Q: The target is a DUF3887 domain-containing protein from an unclassified Rhodanobacter: MSSKLLDDLDHGQYAAAGADFDTKMKVLTPERLQSFWEKLPERWGALGARDNARLVQKDGNDIVVTPLHFGDKVANAVVVCTPAGQISGFHVFLQP

The starting antibody Fv, numbered sequentially along each chain, is: VH: QVQLQQPGAELVKPGASVKLSCKASGYNILSLIINWVKQRPGQGLEWIGNILPPLGITHYNEKFKNKATLTVDTSSSTAYMQLSSLTSDDSAVYYCANRFYFLDYWGQGTLVTVSA VL: DIVMTQAAPSVPVTPGESVSISCRSSKSLDGDSPFDELYWFLQRPGQSPQLLIYRVSDRASGVPDRFSGSGSGTAFTLRISRVEAEDVGVYYCLQGTQYPYTFGAGTKLELK

The predicted pose of the binder on its target:
Amino acid sequence: MSSKLLDDLDHGQYAAAGADFDTKMKVLTPERLQSFWEKLPERWGALGARDNARLVQKDGNDIVVTPLHFGDKVANAVVVCTPAGQISGFHVFLQP
Amino acid sequence: QVQLQQPGAELVKPGASVKLSCKASGYNILSLIINWVKQRPGQGLEWIGNILPPLGITHYNEKFKNKATLTVDTSSSTAYMQLSSLTSDDSAVYYCANRFYFLDYWGQGTLVTVSA
Amino acid sequence: DIVMTQAAPSVPVTPGESVSISCRSSKSLDGDSPFDELYWFLQRPGQSPQLLIYRVSDRASGVPDRFSGSGSGTAFTLRISRVEAEDVGVYYCLQGTQYPYTFGAGTKLELK
Repeated sequence: MSSKLLDDLDHGQYAAAGADFDTKMKVLTPERLQSFWEKLPERWGALGARDNARLVQKDGNDIVVTPLHFGDKVANAVVVCTPAGQISGFHVFLQP
Repeated sequence: QVQLQQPGAELVKPGASVKLSCKASGYNILSLIINWVKQRPGQGLEWIGNILPPLGITHYNEKFKNKATLTVDTSSSTAYMQLSSLTSDDSAVYYCANRFYFLDYWGQGTLVTVSA
Repeated sequence: DIVMTQAAPSVPVTPGESVSISCRSSKSLDGDSPFDELYWFLQRPGQSPQLLIYRVSDRASGVPDRFSGSGSGTAFTLRISRVEAEDVGVYYCLQGTQYPYTFGAGTKLELK
């Protein structure tokens, strides 16, 4: 689930964060997840509050969008969850 | 092994429109970010824009915002770029490309020829 | 728009030599996306571009270690040690930190 993924990343649990990744997503090894996640606050500001997630359903997939605050910037964490309960996508984009 | 499949060529008349396809296989298109790139014969690469299939969000190079329209049909795993009001300057190879984290997959490109 | 400048349009090289290809940005590439900073692509004749380097210095899967990237801020370098015939083509840098994403004009690597 997307909240578990984000919680694991917040706590430096990079192997646990990837536990629900599908086969293709496992290219994001714990080391790559660490590099990705730890660079966000270096570039955007200290990670702060997490706003309430919203769910969009598309083609049988759950797309969970969670706003994340980095200093005075806000980014959307977008997690794609398959019907089988696997994570098939994880992206973080600054809000326009 | 993500693959992006593009038709090889399109021959079109000036003033017309063309809709170029980019079919993703080997992975869920909702997990990809589809970029489009133009290359005129013997010239360099120009980024046109991208589309984020989960939310349908598009970003355009301002140079192309009145020329190109990016869409995606996630149920058919196909991204599209429509080019409008074609002129000879639009004759080029158009690539779709996915930049999924540390992987990069490019389609083979579609040669668009605008000829009277 | 961030302008990417590859000052050398071509570089002649003898097989076995080492070569460096430069790319400069008009603004620092400390951008909004940690994955989309600076990339290097090779386009061999008649082929689609191929990713060589991402995030300034990380090699893409399957790329030989004779390719290396370095740089920061506004100045970036692709180094090719022990050039082989298969390395012939046009090398492009791309910044992916700020929309619109922009390519350098390309540097053609030619065998003497």

A: Every structure and outcome here is a computed prediction rather than a measurement.

Q: What do VH Leu30Asn and Pro54Ile do?

A: The variant ranks lower than the start. In CDR-H1, Asn30 trades packing against target Asn61 for a hydrogen bond to target Asp59, which loses its bond to VH Ser75. In CDR-H2, Ile54 still meets target Ile63 but lacks proline's backbone hydrogen bond to target Lys58. Either replacement could be responsible.

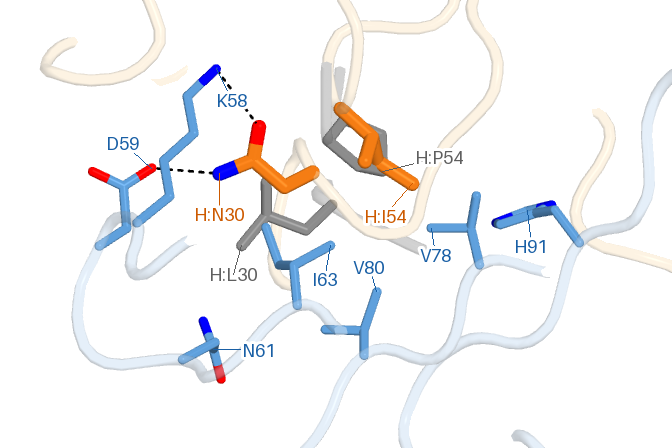
VH Pro54Ile and Leu30Asn, old side chains gray and new ones orange, with target Lys58, Asp59, Asn61 and Ile63 in blue. These views use one predicted model apiece and draw its polar contacts as dashes; the text follows the consensus of the predictions, so the two can differ.

Q: What about VH Ser31Phe with VL Ser33His?

A: This is a poorer predicted binder. VH Ser31 hydrogen-bonds to target Ser88 and, through its backbone, to target His91. Phenylalanine instead rests against target Asn61, Val80 and Ser88, and its bulk may disturb neighbouring contacts with target Lys58. VL position 33 only brushes target Trp44 either way.

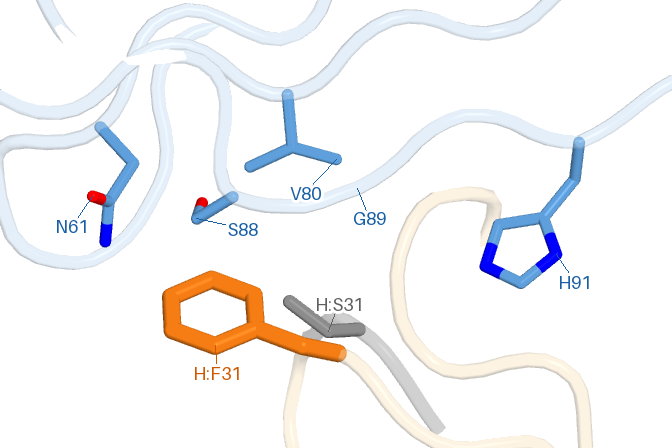
VH Ser31Phe with target Asn61, Val80, Ser88 and His91.

Q: And VH Leu52Thr, Pro53His and Tyr101Ser?

A: They bring a large predicted loss. The variant cannot be placed reliably, so its contacts are unknown. Previously, Leu52 touched target Phe93, the Pro53 backbone bonded to target Lys58, and Tyr101 in CDR-H3 lay against target Met25, Leu28 and Phe90. Small polar side chains at 52 and 101 plausibly cover those hydrophobic surfaces poorly.

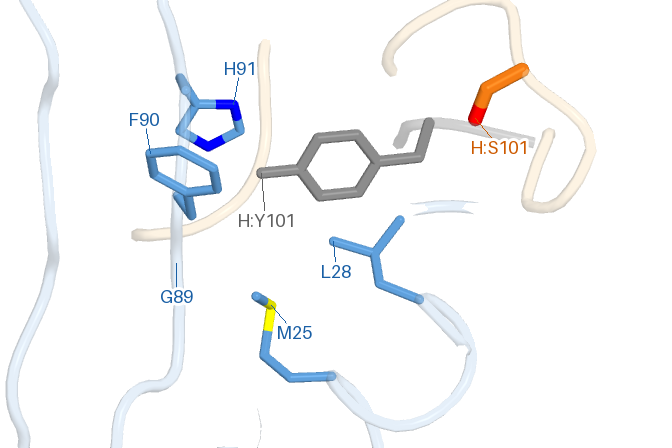
VH Tyr101Ser, overlaid on the earlier design's pose, with target Met25, Leu28 and Phe90.

Q: How do VH Ile33His, Tyr101Trp and Leu103Phe fare?

A: The ranking hardly moves. His33 keeps the packing against target His91 and Phe93 and adds a hydrogen bond to the former. Trp101 retains target Leu28 and Phe90 and reaches Phe36, suggesting that another large aromatic fits here. Phe103 loses leucine's contact with target Val27, so gains and losses may cancel.

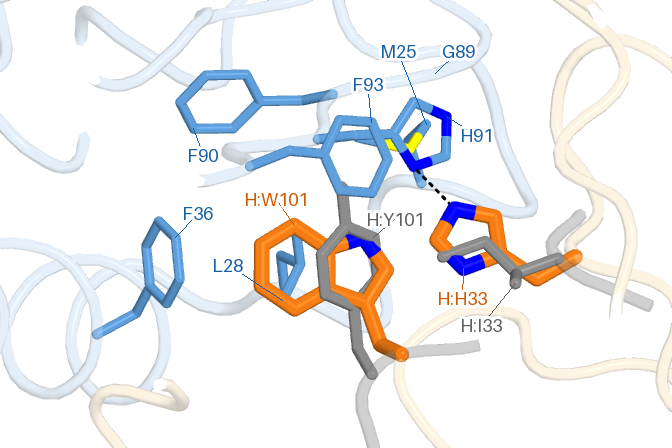
VH Tyr101Trp and Ile33His with target Leu28, Phe36, Phe90, His91 and Phe93.

Q: What follows from VH Asn28Val and VL Asp32Val?

A: Predicted binding is about the same. VH position 28 only grazes the target before and after. In CDR-L1, Val32 leans on target Arg43, giving up aspartate's salt bridge to target Lys73 and backbone bond to target Trp44. Those polar links appear replaceable here.

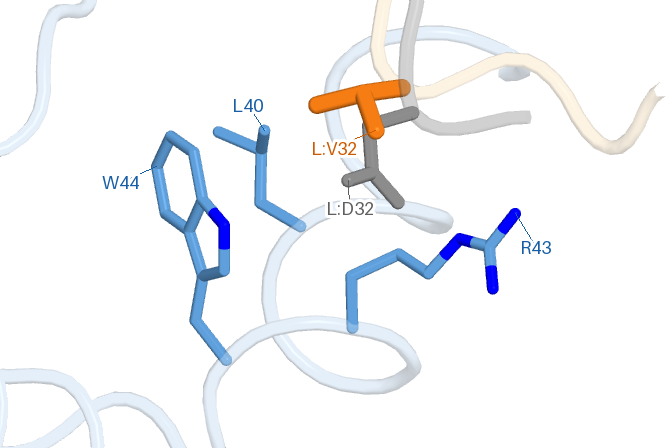
VL Asp32Val, the old binder overlaid on the new pose, with target Leu40, Arg43 and Trp44.

Q: And VH Tyr27Leu with VL Glu37Asp?

A: The variant ranks about level with the start. Leu27 still touches target Lys24 but cannot make tyrosine's hydrogen bonds to target Asp22 and Ser88. New contacts from VH Leu30 to target Val80 and His91 may compensate. The shorter Asp37 preserves the salt bridge to target Arg43.

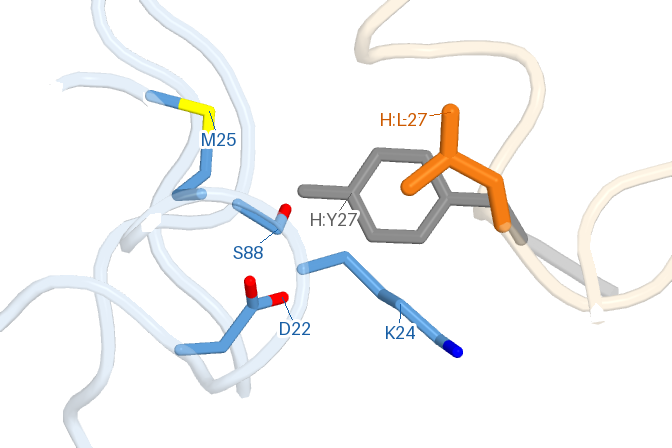
VH Tyr27Leu with target Asp22, Lys24 and Ser88.

Q: What do VL Phe35Val and Arg55Tyr do?

A: Together they are predicted to be neutral. Val35 loses the ring's contact with target Phe36. In CDR-L2, Tyr55 drops arginine's hydrogen bond to target Ser35 but also removes a positive charge near target Lys39, which may offset the losses.

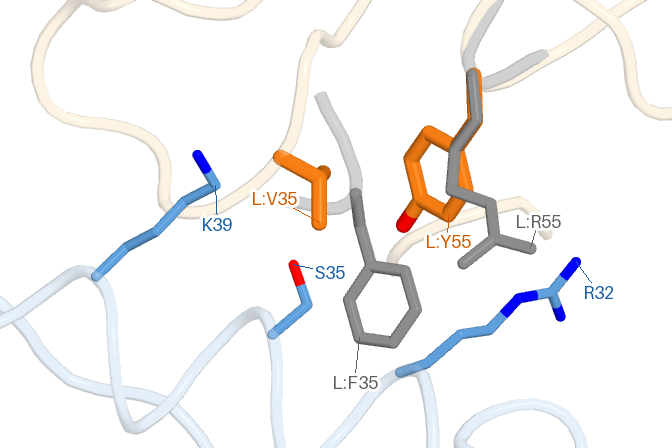
VL Phe35Val and Arg55Tyr, the old binder overlaid on the new pose, with target Arg32, Ser35 and Lys39.

Q: How about VH Pro54Ile with VL Phe35Arg?

A: The pair is predicted to weaken binding greatly. Ile54 adds packing against target Val78 and Val80, but the backbone bonds to target Lys58 and Asp59 again disappear. Arg35 abandons target Phe36 and brings positive charge toward target Lys39, which may be harder to tolerate than valine.

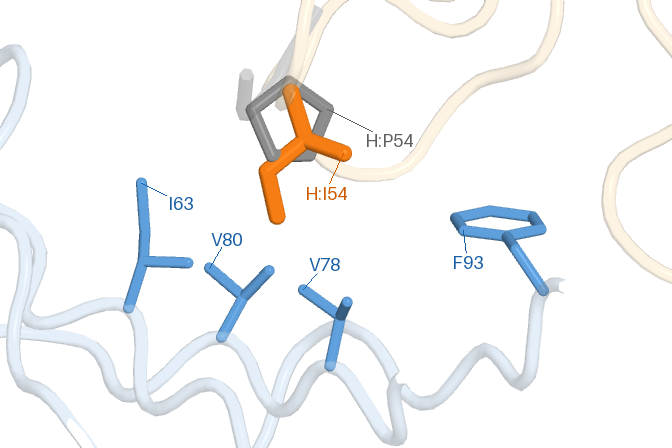
VH Pro54Ile with target Ile63, Val78 and Val80.

Q: What about VH Ser31Glu with VL Asp32Trp and Pro34Trp?

A: This variant ranks far lower. Glu31 forms a salt bridge with target Lys24 but sits near the like-charged target Asp22. Trp32 lies against target Arg43 and Trp44, while Trp34 leaves proline's site on target Lys39, Leu40 and Trp44 for a patch including target Phe36 and Phe90. The binder shifts, perhaps to accommodate the bulk, and VH Tyr27 loses its hydrogen bonds.

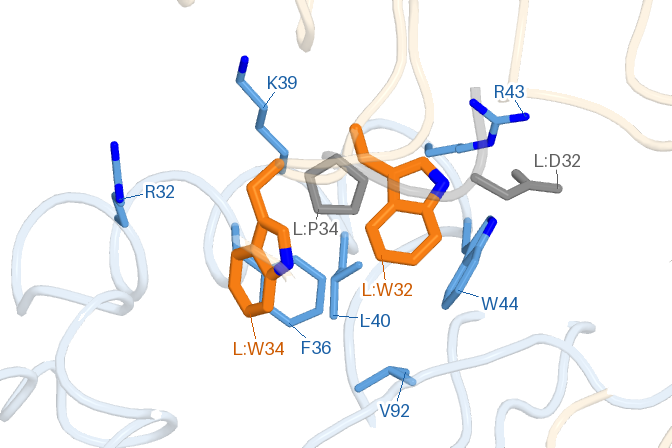
VL Pro34Trp and Asp32Trp, the old binder overlaid on the new pose, with target Phe36, Leu40, Arg43 and Trp44.

Q: And VH Leu52Phe with VL Gly31Tyr?

A: This is a better predicted binder, and it replaces the start as the running best. Leu52 reached only target Phe93, whereas Phe52 spans target Val78, His91 and Phe93. Tyr31 makes no lasting contact, so the ring's broader coverage of the target's strands is the likelier cause, though neither replacement appears alone.

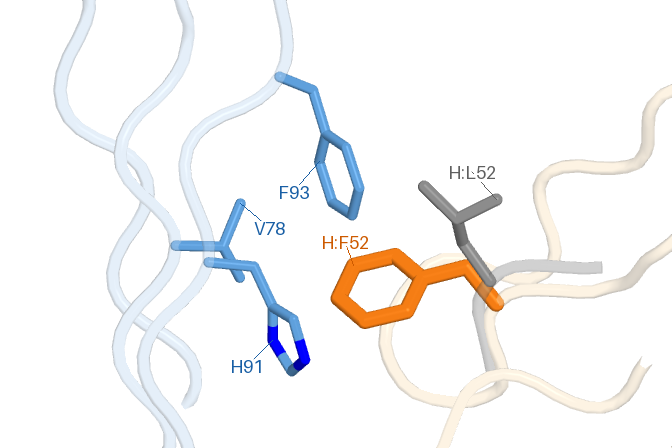
VH Leu52Phe with target Val78, His91 and Phe93.

Q: On that background, what do VH Asn28Asp, VL Asp32Gly and VL Tyr54Trp do?

A: They are expected to hurt badly. In the running best, Asn28 hydrogen-bonds to target Asn61 and Ser88. Aspartate loses these links, perhaps because its side chain cannot donate a hydrogen bond. Gly32 gains a backbone bond to target Arg43 but may loosen its loop, and framework Trp54 settles against target Arg32.

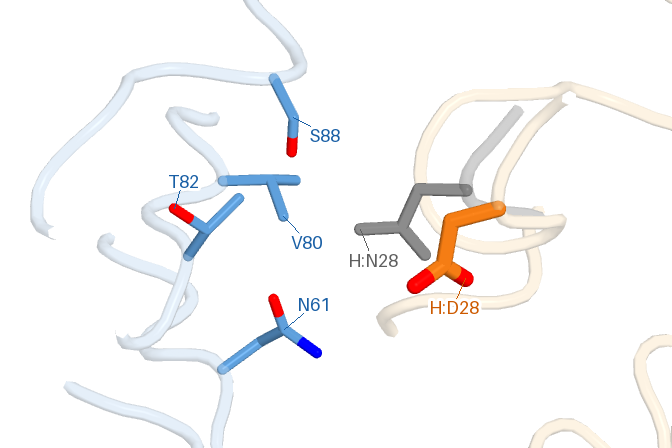
VH Asn28Asp with target Asn61 and Ser88.

Q: How do VH Gly56Asp and VL Asp30Leu fare?

A: They give a predicted gain and join the running best. Where glycine had no stable contact, Asp56 in CDR-H2 forms a salt bridge with target Lys58, although VH Pro54 loses its backbone bond to that lysine. Leu30 merely skims target Arg43, losing a backbone bond too. The charge pairing, and new Pro54 packing against target Val80, may outweigh these losses.

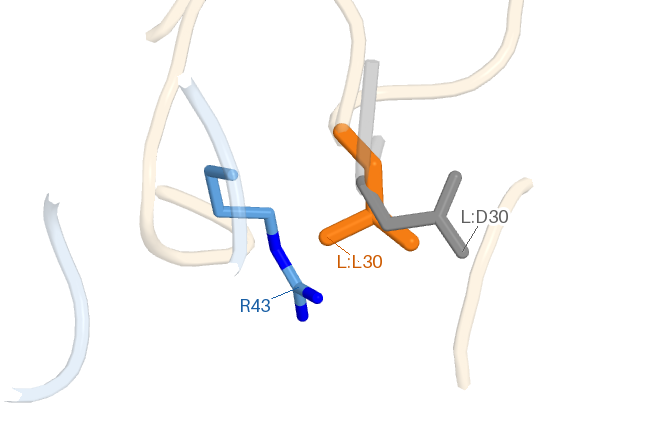
VL Asp30Leu with target Arg43.

Q: What about VH Tyr27Gly and Leu55Ile?

A: The variant ranks lower than the running best. Glycine gives up tyrosine's packing and hydrogen bonds around target Asp22, Lys24 and Ser88, and may make CDR-H1 more flexible. Leu55 sat against target Val65, whereas isoleucine, branching nearer the backbone, only brushes that surface.

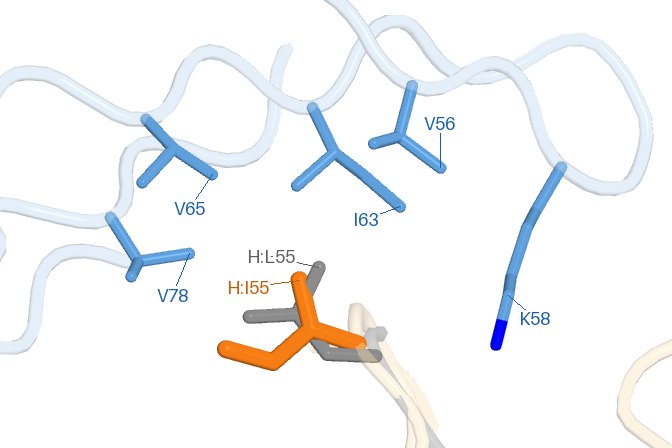
VH Leu55Ile with target Lys58, Ile63, Val65 and Val78.

Q: And VH Leu55Ile with VH Phe100Tyr?

A: That is also a predicted loss. Ile55 again slips off target Val65, while Tyr100 in CDR-H3 keeps target Lys24 but loses Met25. Both variants carrying Ile55 fall behind, which suggests that leucine's shape matters without proving it.

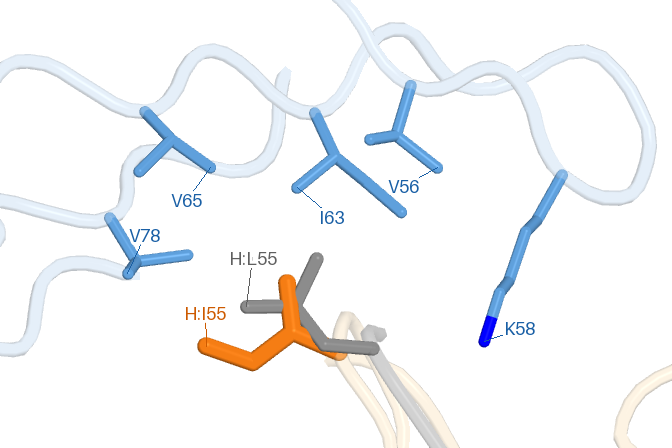
VH Leu55Ile with target Val56, Ile63, Val65 and Val78.

Q: What do VH Tyr27Phe, Pro53Val and Phe102Ala do?

A: They are predicted to strengthen binding and are carried forward. Phe27 loses tyrosine's hydrogen bonds, Val53 keeps the backbone bond to target Lys58, and Ala102 gives up packing against target Leu28 and Arg32. Elsewhere, VH Asn28 and Ser31 pack against target Ser88, and VH Pro54 regains its bond to target Lys58. These mixed changes do not clearly explain the gain.

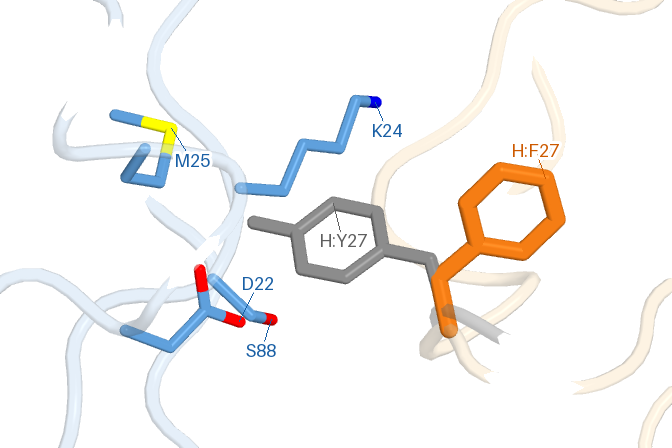
VH Tyr27Phe with target Asp22, Lys24, Met25 and Ser88.

Q: Which design is best overall?

A: That last variant, which ranks far higher than the start and has a confidently predicted interface. It carries VH Tyr27Phe, Leu52Phe, Pro53Val, Gly56Asp and Phe102Ala, plus VL Asp30Leu and Gly31Tyr: VH: QVQLQQPGAELVKPGASVKLSCKASGFNILSLIINWVKQRPGQGLEWIGNIFVPLDITHYNEKFKNKATLTVDTSSSTAYMQLSSLTSDDSAVYYCANRFYALDYWGQGTLVTVSA VL: DIVMTQAAPSVPVTPGESVSISCRSSKSLLYDSPFDELYWFLQRPGQSPQLLIYRVSDRASGVPDRFSGSGSGTAFTLRISRVEAEDVGVYYCLQGTQYPYTFGAGTKLELK

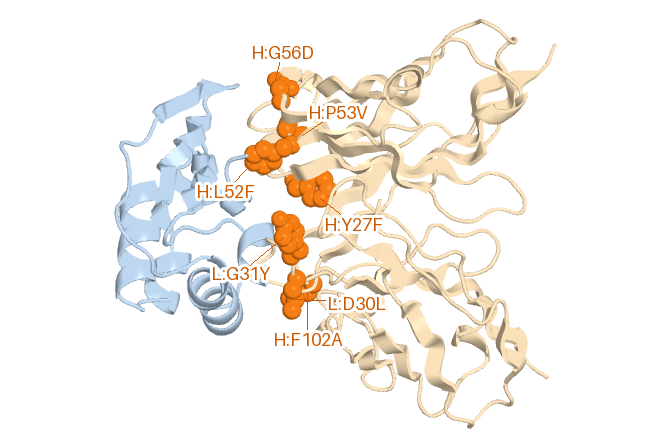
The final complex, target pale blue and binder pale orange, with side chains that differ from the start as orange spheres.

Q: What does this target want from a binder?

A: The predictions favor hydrophobic cover for its strands: VH Ile33 and an aromatic at VH 52 over target His91 and Phe93, with VH Pro54 and Leu55 over target Ile63, Val65, Val78 and Val80. Beside these, they favor small, neutral polar residues at VH 28 and 31 near target Ser88, and backbone bonds from CDR-H2 to target Lys58. An acid at VH 56 may help, though its salt bridge does not persist in the final model.

On the helical side, they favor aromatics at VH 100 and 101 around target Met25, Leu28 and Phe36, compact VL Pro34 against target Leu40 and Trp44, and a nonpolar residue at VL 35. The hydroxyl at VH 27 and the ring at VH 102 appear dispensable.

The poorer predicted binders caution against bulk or negative charge at VH 31, aspartate at VH 28, isoleucine at VH 54 or 55, small polar residues at VH 52 and 101, tryptophan at VL 34 and arginine at VL 35. Because every variant combines replacements, each single-position preference remains an inference.